Side-chain choices in a minibinder for glutathione S-transferase

The target was a glutathione S-transferase from Pseudomonadota, possibly a single domain of the protein. The binding site lay mainly on helices near its C-terminus, with contributions from neighboring loops.

Target sequence: MTLPVLYSFRRCPYAMRARLALLATQCAVELREVVLRNKPEALLAASPKGTVPVLILPDGAVIDESRDIMAWAFAQRPDHPMARVADSLLQDWLDDNDQQFKHWLDRYKYADRYPDQSAAYYRERGEQFLARLEAQLKQSAGEYLLGADPSWLDLGVMPFVRQFAHVDRTWFDHSPYHHVRRWLDHWLAASLFLQCMKKYTPWVPGAPPEVFGR

Starting binder sequence: SLEDEALALMKMMREVNMMIQELKKEGSEDAKERIEELKAIGKKLQERYEEVVEKIGGSHEPDEDFD

Co-folded model of the target and the binder:
């Protein structure tokens, strides 16, 4: 039985989405860690887009969008508690994250590359998403985005909020987004996330397979 | 729980780092000595954190993706 293959970069928030979903659903894959400046030819051949994550199924089907990989993983376990999220709600939040929040996050993280505005300007734009998260967490009694139980919406969002917090940790830790701060800390200390972040040697052809997601 | 320990250690390391940052702004000789003491504490916290995360079967450095 051939395992699916996952091309992954450990520190990429899109790749974290895929790794979190695969771990949560116990979907075993052969993990191939990549170096972004030296992507394997096998990755580029499978997905000309050349981004990570990329999941290649045993039948040769290629899934090269993080949200589609997450959907695939939860489709393998449709009764999984974390699969309980209305699709329209999920897509609305993930669209906001991927289109609006990510745009401002990149500029905040790399403000020296976008000198037309200050880092604080870009942070303030990203705060629109933090304010939305804060309001949602207050409404859900402060545990997870959709209530007392986690869902894959949390997994789709937390890797990006993690990056945002990292840009200026002191600012973030004194910010008024108290529910977001608590929510992020719980995820960063969660076994699922810590296992998601396990380090693997960059893959080369002929290397012994590394199994992930058992 | 190991998760509760990991969380507590993360918060302590953040606190130590903030204290070091404040003392660097002072720049006095007393601040320099205090910084070295805090660095030693931070190193012990980091070592314990790595032990806890290893028991979980994971890997994560709280300042990862930085610089």
């Amino acid at each position: 039985m051939t395992l699916p293959v996952l091309y992954s970069f450990r520190r990429c928030p899109y790749a974290m989405r895929a790794r979190l979903a695969l771990l949560a659903t116990q979907c075993a894959v052969e993990l191939r860690e990549v170096v972004l400046r030296n992507k394997p030819e096998a990755l580029l051949a499978a997905s000309p887009k050349g981004t990570v994550p990329v999941l290649i199924l045993p039948d040769g089907a290629v899934i090269d969008e993080s949200r589609d990989i997450m959907a695939w993983a939860f489709a393998q376990r449709p009764d999984h508690p974390m699969a309980r999220v209305a699709d329209s709600l999920l897509q609305d939040w993930l669209d906001d994250n991927d289109q609006q929040f990510k745009h401002w996050l990149d500029r905040y993280k790399y403000a020296d590359r976008y000198p037309d505005q200050s880092a604080a300007y870009y942070r303030e734009r990203g705060e629109q998403f933090l304010a939305r998260l804060e309001a949602q967490l207050k409404q859900s009694a402060g545990e997870y985005l959709l209530g007392a139980d986690p869902s894959w919406l949390d997994l789709g969002v937390m890797p990006f909020v993690r990056q945002f917090a990292h840009v200026d940790r002191t600012w973030f830790d004194h910010s008024p987004y108290h529910h977001v701060r608590r929510w992020l800390d719980h995820w960063l200390a969660a076994s699922l996330f810590l296992q998601c972040m396990k380090k693997y040697t960059p893959w080369v052809p002929g290397a012994p397979p590394e199994v992930f997601g058992r | 729980s190991l998760e509760d320990e990991a969380l507590a250690l993360m918060k302590m390391m953040r606190e130590v780092n903030m204290m070091i940052q404040e003392l660097k702004k002072e720049g006095s000789e007393d601040a320099k000595e205090r910084i070295e003491e805090l660095k030693a504490i931070g190193k012990k916290l980091q070592e314990r954190y790595e032990e806890v995360v290893e028991k979980i079967g994971g890997s994560h450095e709280p300042d990862e993706d930085f610089d």

Every structure and outcome here was computed, and none was measured.

The site offered a nonpolar patch (target L188, A189 and L194) among polar and charged residues, including R10, R169, D173, D185 and S191. The 67-residue binder met it with two helices and a C-terminal loop. Each candidate was compared with its parent, the best design up to that point. Mutations always refer to the binder.

1. V53A gave a predicted loss. In helix 2, V53 had rested against target L194, whereas alanine kept no steady contact. The backbone hydrogen bond from binder I56 to target Q195 also disappeared. Removing two methyl groups probably loosened the packing in this parent, which was retained.

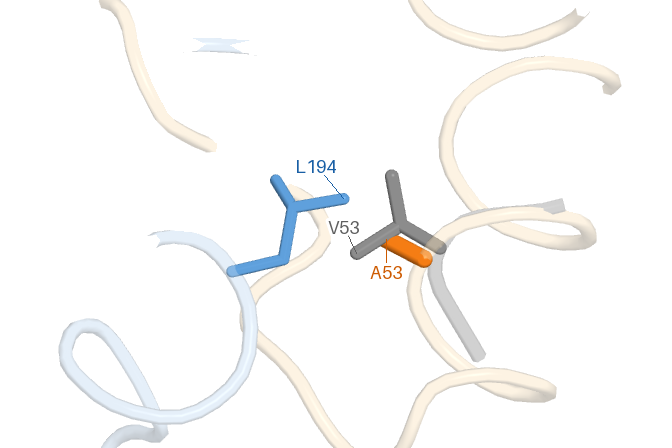
V53A beside target L194, with the old side chain in gray, the new one in orange and the target residue in blue. Here and below, any dashes link polar atoms that lie close in one sampled model; only those that persist from model to model count as bonds in the text.

2. E3D/G57K/G58S caused a large predicted loss. E3 in helix 1 had hydrogen-bonded to target S191, and both loop glycines had grazed target Q195. The candidate could not be placed reliably on the target, so its contacts could not show which mutation was responsible.

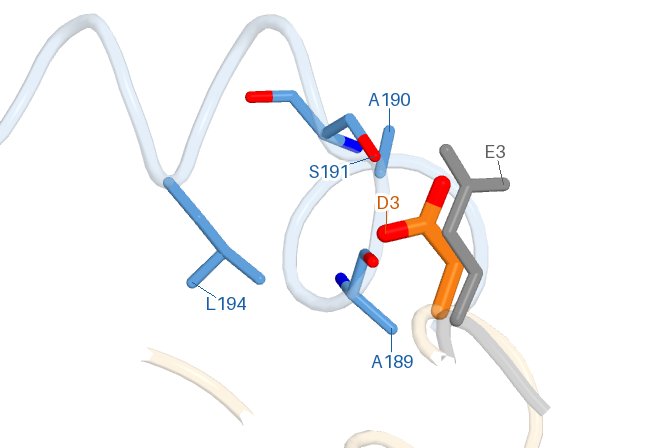
E3D overlaid on the parent's pose, near target A189, A190, S191 and L194.

3. With E3D alone, predicted affinity fell. Aspartate kept glutamate's packing against target A190 and S191 and its hydrogen bonds to S191, so the local contacts did not explain the loss. The shorter side chain may have shifted helix 1, since binder R14 moved from target R169 to D173. The steeper fall in candidate 2 suggested that its glycine mutations had added harm.

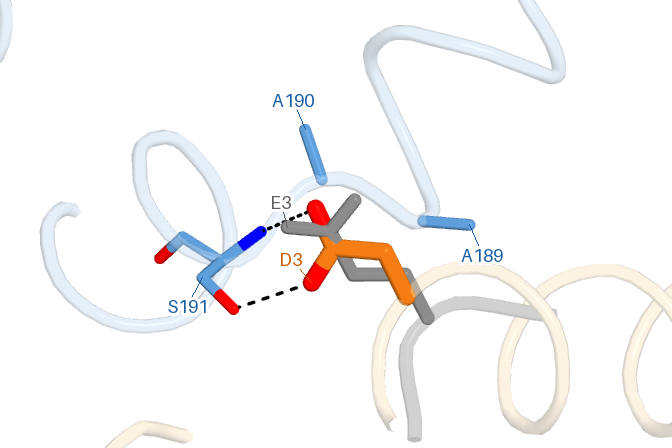
E3D with target A189, A190 and S191.

4. H60A produced a predicted gain. This loop histidine had hydrogen-bonded to target R162 and lain against F193 and L194, while alanine had no lasting partner. Next door, binder S59 lost a backbone hydrogen bond to target L194 and gained contact with K199. These changes did not readily explain the gain, although a smaller residue may have eased strain in the loop. This candidate became the parent.

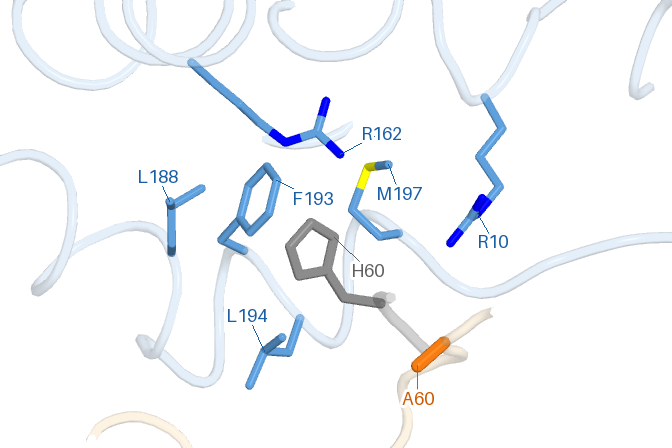
H60A among target residues including R162, F193 and L194.

5. Predicted affinity fell sharply with G57E. Just past helix 2, G57 had lightly touched target Q195 and K198, and the mutant had no dependable binding position. Glycine allows backbone angles that other residues resist, so the turn may have needed that freedom or lacked room for a side chain.

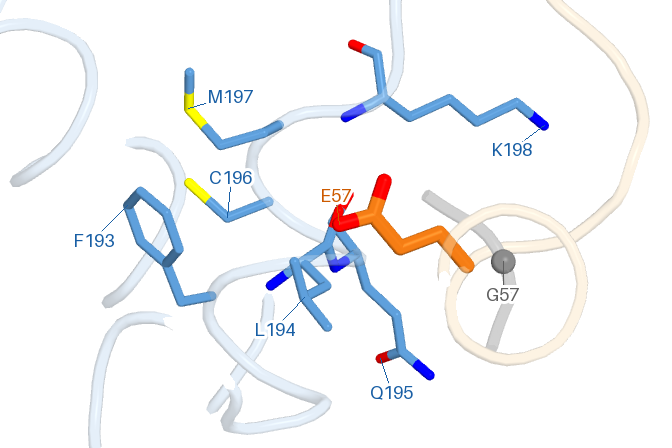
G57E overlaid on the parent's pose, beside target residues F193 through K198.

6. L7D led to a large predicted loss. L7 in helix 1 had packed against target D185 and A189, and no convincing complex emerged without it. Aspartate would remove nonpolar surface and bring a negative charge close to target D185, both plausible penalties.

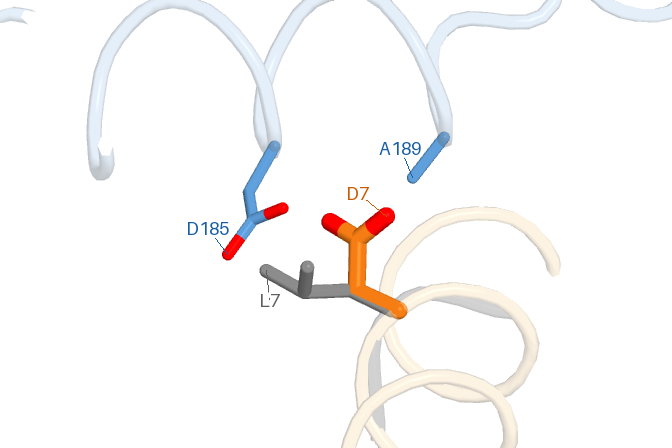
L7D overlaid on the parent's pose, with target D185 and A189.

7. For L7R/M18S/I56S, predicted affinity dropped steeply, and the binder's placement was uncertain. Besides replacing L7, the candidate shortened M18, which had brushed target T170 and H174, and I56, which had covered target S191 and L194. Lost hydrophobic packing on both helices was a likely cause, but the three effects were not separated.

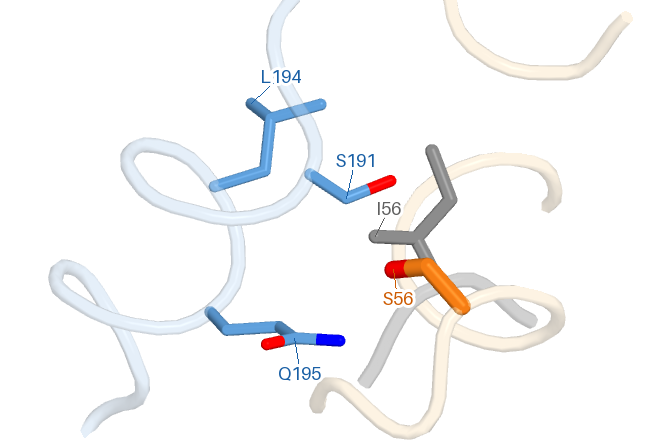
I56S overlaid on the parent's pose, with target S191, L194 and Q195.

8. E64I left predicted affinity essentially unchanged. The loop glutamate had only skimmed target R11, H166 and K199, and isoleucine found no steady partner. Apparently little was given up and little added, and the parent stayed.

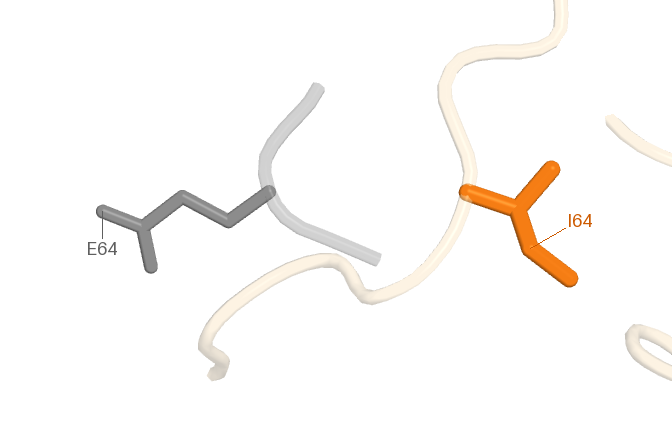
E64I with the parent overlaid on the candidate's pose and no target residue near enough to draw.

9. M10I/K11Y/E64F made no clear difference to predicted affinity. In helix 1, I10 kept methionine's contacts with target L188 and A189, and Y11 leaned on target D185, which lysine had scarcely reached. In the loop, F64 settled against target R169. The added contacts brought no net benefit, and none of the mutations was kept from this candidate.

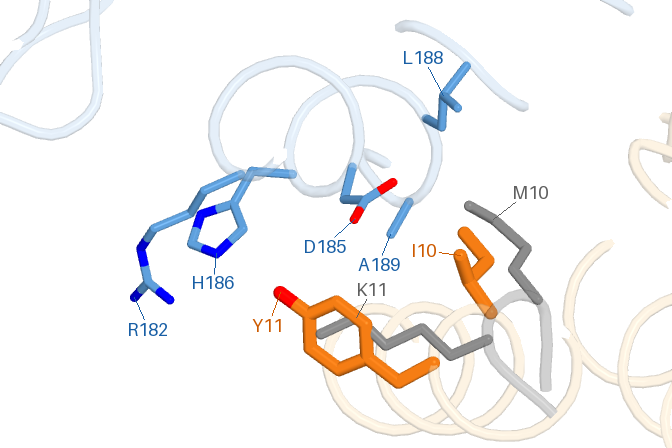
M10I and K11Y with target R182, D185, H186, L188 and A189.

10. A large predicted loss followed E3V/M18L/I56T, which yielded no reliable complex. Valine could not make E3's side-chain hydrogen bonds to target S191, and threonine put a hydroxyl where I56 had met target L194. Either could have mattered, and a contribution from the more peripheral M18L was not excluded.

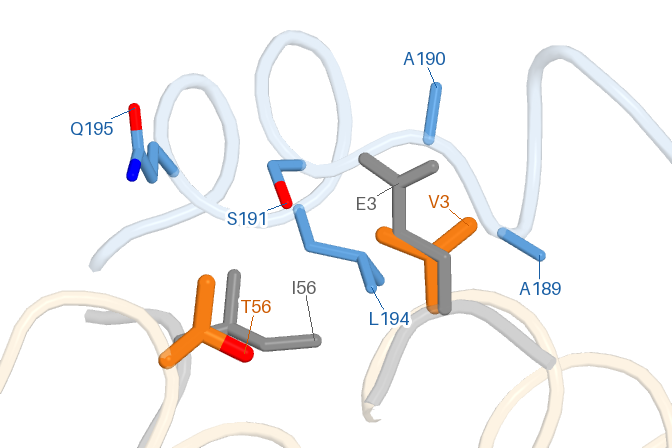
I56T and E3V overlaid on the parent's pose, near target A190, S191, L194 and Q195.

11. G58V lowered predicted affinity greatly. G58 had lain close to target L194, Q195 and K198, and the mutant could not be positioned with confidence. A branched side chain probably crowded this surface or restricted the loop's backbone.

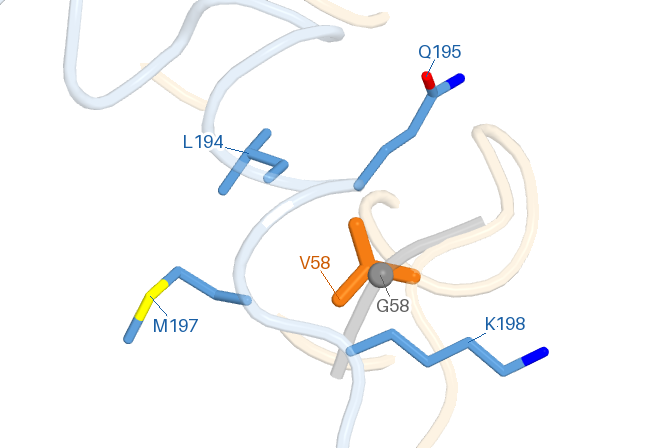
G58V overlaid on the parent's pose, with target L194, Q195, M197 and K198.

12. With E64Y, predicted affinity rose. Where glutamate had made only glancing contacts, tyrosine packed against target R169 and hydrogen-bonded to D173. Binder R14 and M18 also gained packing on target D173 and H174, respectively. Isoleucine here had been neutral, as had phenylalanine alongside other mutations, which suggested that the benefit came from a ring carrying a hydroxyl. E64Y joined H60A in the parent.

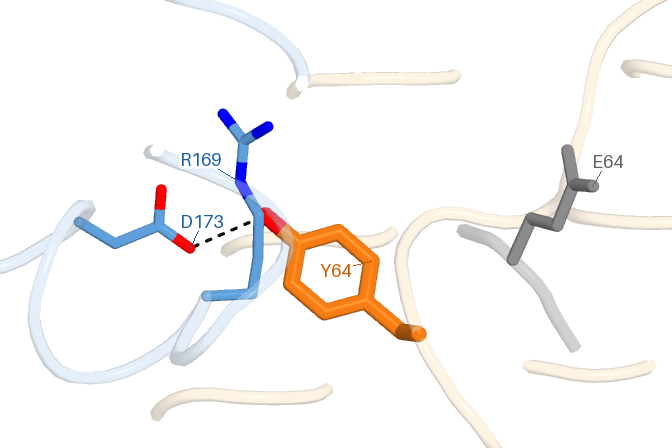
E64Y with target R169 and D173, the parent overlaid on the candidate's pose.

13. Predicted affinity held level with M10I. Isoleucine preserved the packing on target L188 and A189 but lost methionine's contact with D185, while binder A6 gained contact with target A189. Either hydrophobic side chain seemed to suit the patch, and the parent was unchanged.

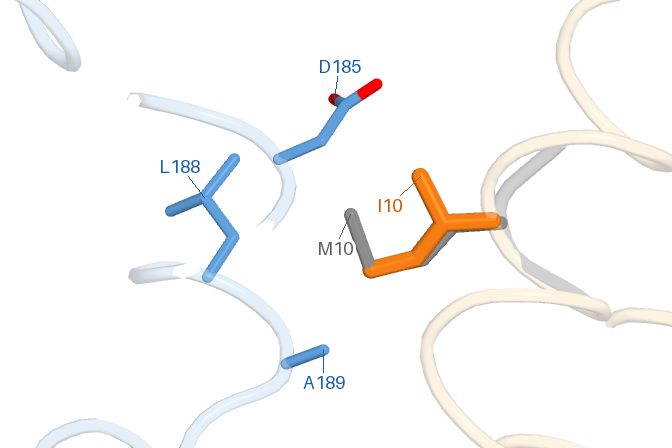
M10I with target D185, L188 and A189.

14. G58V, now in the parent carrying Y64, again gave a large predicted loss. Glycine had just touched target L194 and Q195, and valine once more left the binding arrangement unresolved. The tyrosine farther along the loop evidently could not compensate.

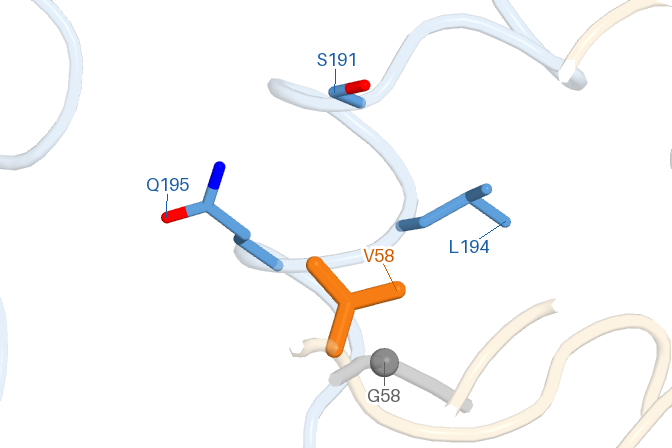
G58V with target S191, L194 and Q195.

15. M10I/V53A/D63L brought a predicted gain. I10 retained contact with target D185, L188 and A189, and A53, unlike in candidate 1, still reached target L194. In the loop, D63 had packed against target R169, whereas leucine only brushed H166, R169 and L188. Elsewhere, binder Y49 gained a hydrogen bond to the backbone of target L188, and binder A6 and I56 gained packing on target A189 and Q195. The helices may have settled more closely, but no single mutation could be credited. All three passed into the parent.

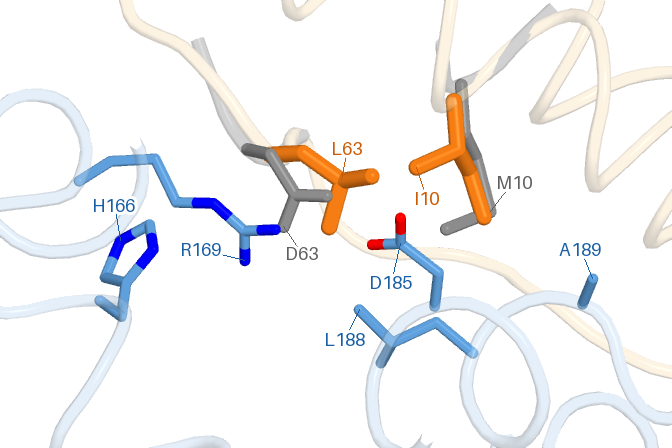
M10I and D63L with target H166, R169, D185, L188 and A189.

16. M18S was neutral for predicted affinity. Methionine had rested on target D173 and H174, while serine hardly reached H174. This packing at the edge of the site appeared dispensable, though the parent kept M18.

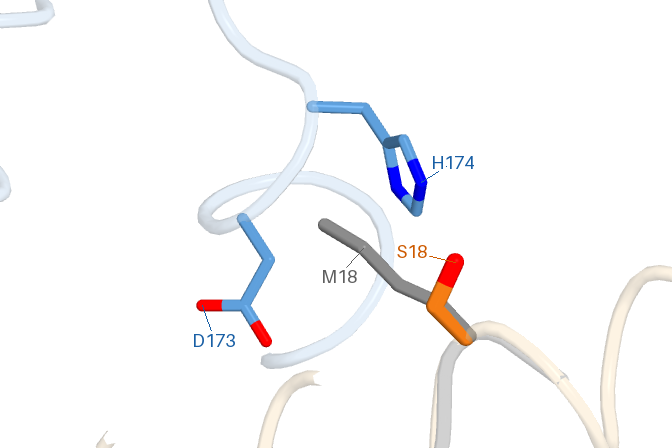
M18S with target D173 and H174.

17. With A6V/G58L/Y64G, predicted affinity fell sharply, and no trustworthy placement was found. The mutations enlarged A6 against target A189, gave position 58 a bulky side chain, and removed the tyrosine that had engaged target R169 and D173. The G58V results made G58L a suspect, but its effect was not isolated.

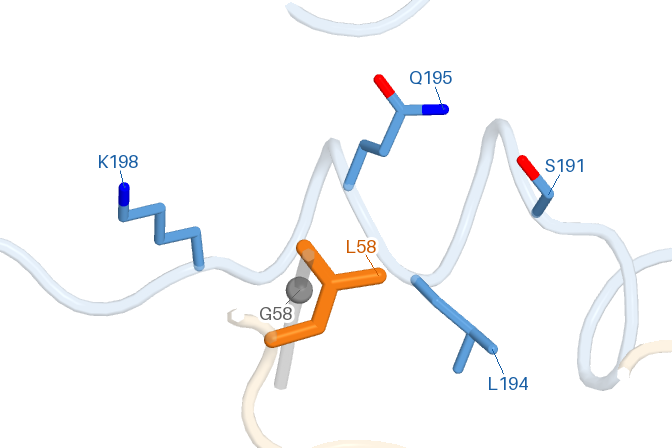
G58L with target S191, L194, Q195 and K198.

The best design was candidate 15, which carried M10I/V53A/H60A/D63L/E64Y. It showed a large predicted gain over the start, and its interface was modelled with confidence.

Final binder sequence: SLEDEALALIKMMREVNMMIQELKKEGSEDAKERIEELKAIGKKLQERYEEVAEKIGGSAEPLYDFD

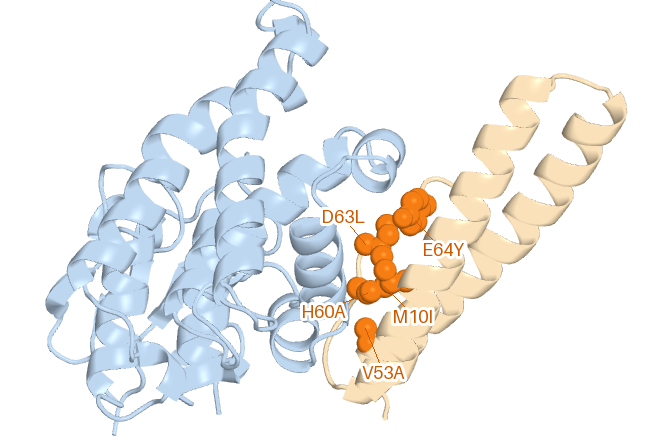
The final complex, with the target in pale blue, the binder in pale orange and side chains that differ from the start as orange spheres.

Overall, the predictions favored hydrophobic binder residues along the target surface from D185 to L194: leucine at 7, methionine or isoleucine at 10, and isoleucine at 56, although 56 was only changed in combinations. Around this core they preferred glutamate to aspartate at 3, facing target S191, and tyrosine at 64, facing target R169 and D173. In the final model, binder R14 formed a salt bridge with target D185, and binder E61 with target R10 and R11, but neither position was varied.

In the loop, the predictions favored glycine at 57 and 58 and alanine over histidine at 60. Position 18 tolerated serine, while alanine at 53 and leucine at 63 were supported only together with I10. The changes to avoid, by these predictions, were a negative charge at 7, a shorter acid at 3, and added bulk at the two loop glycines.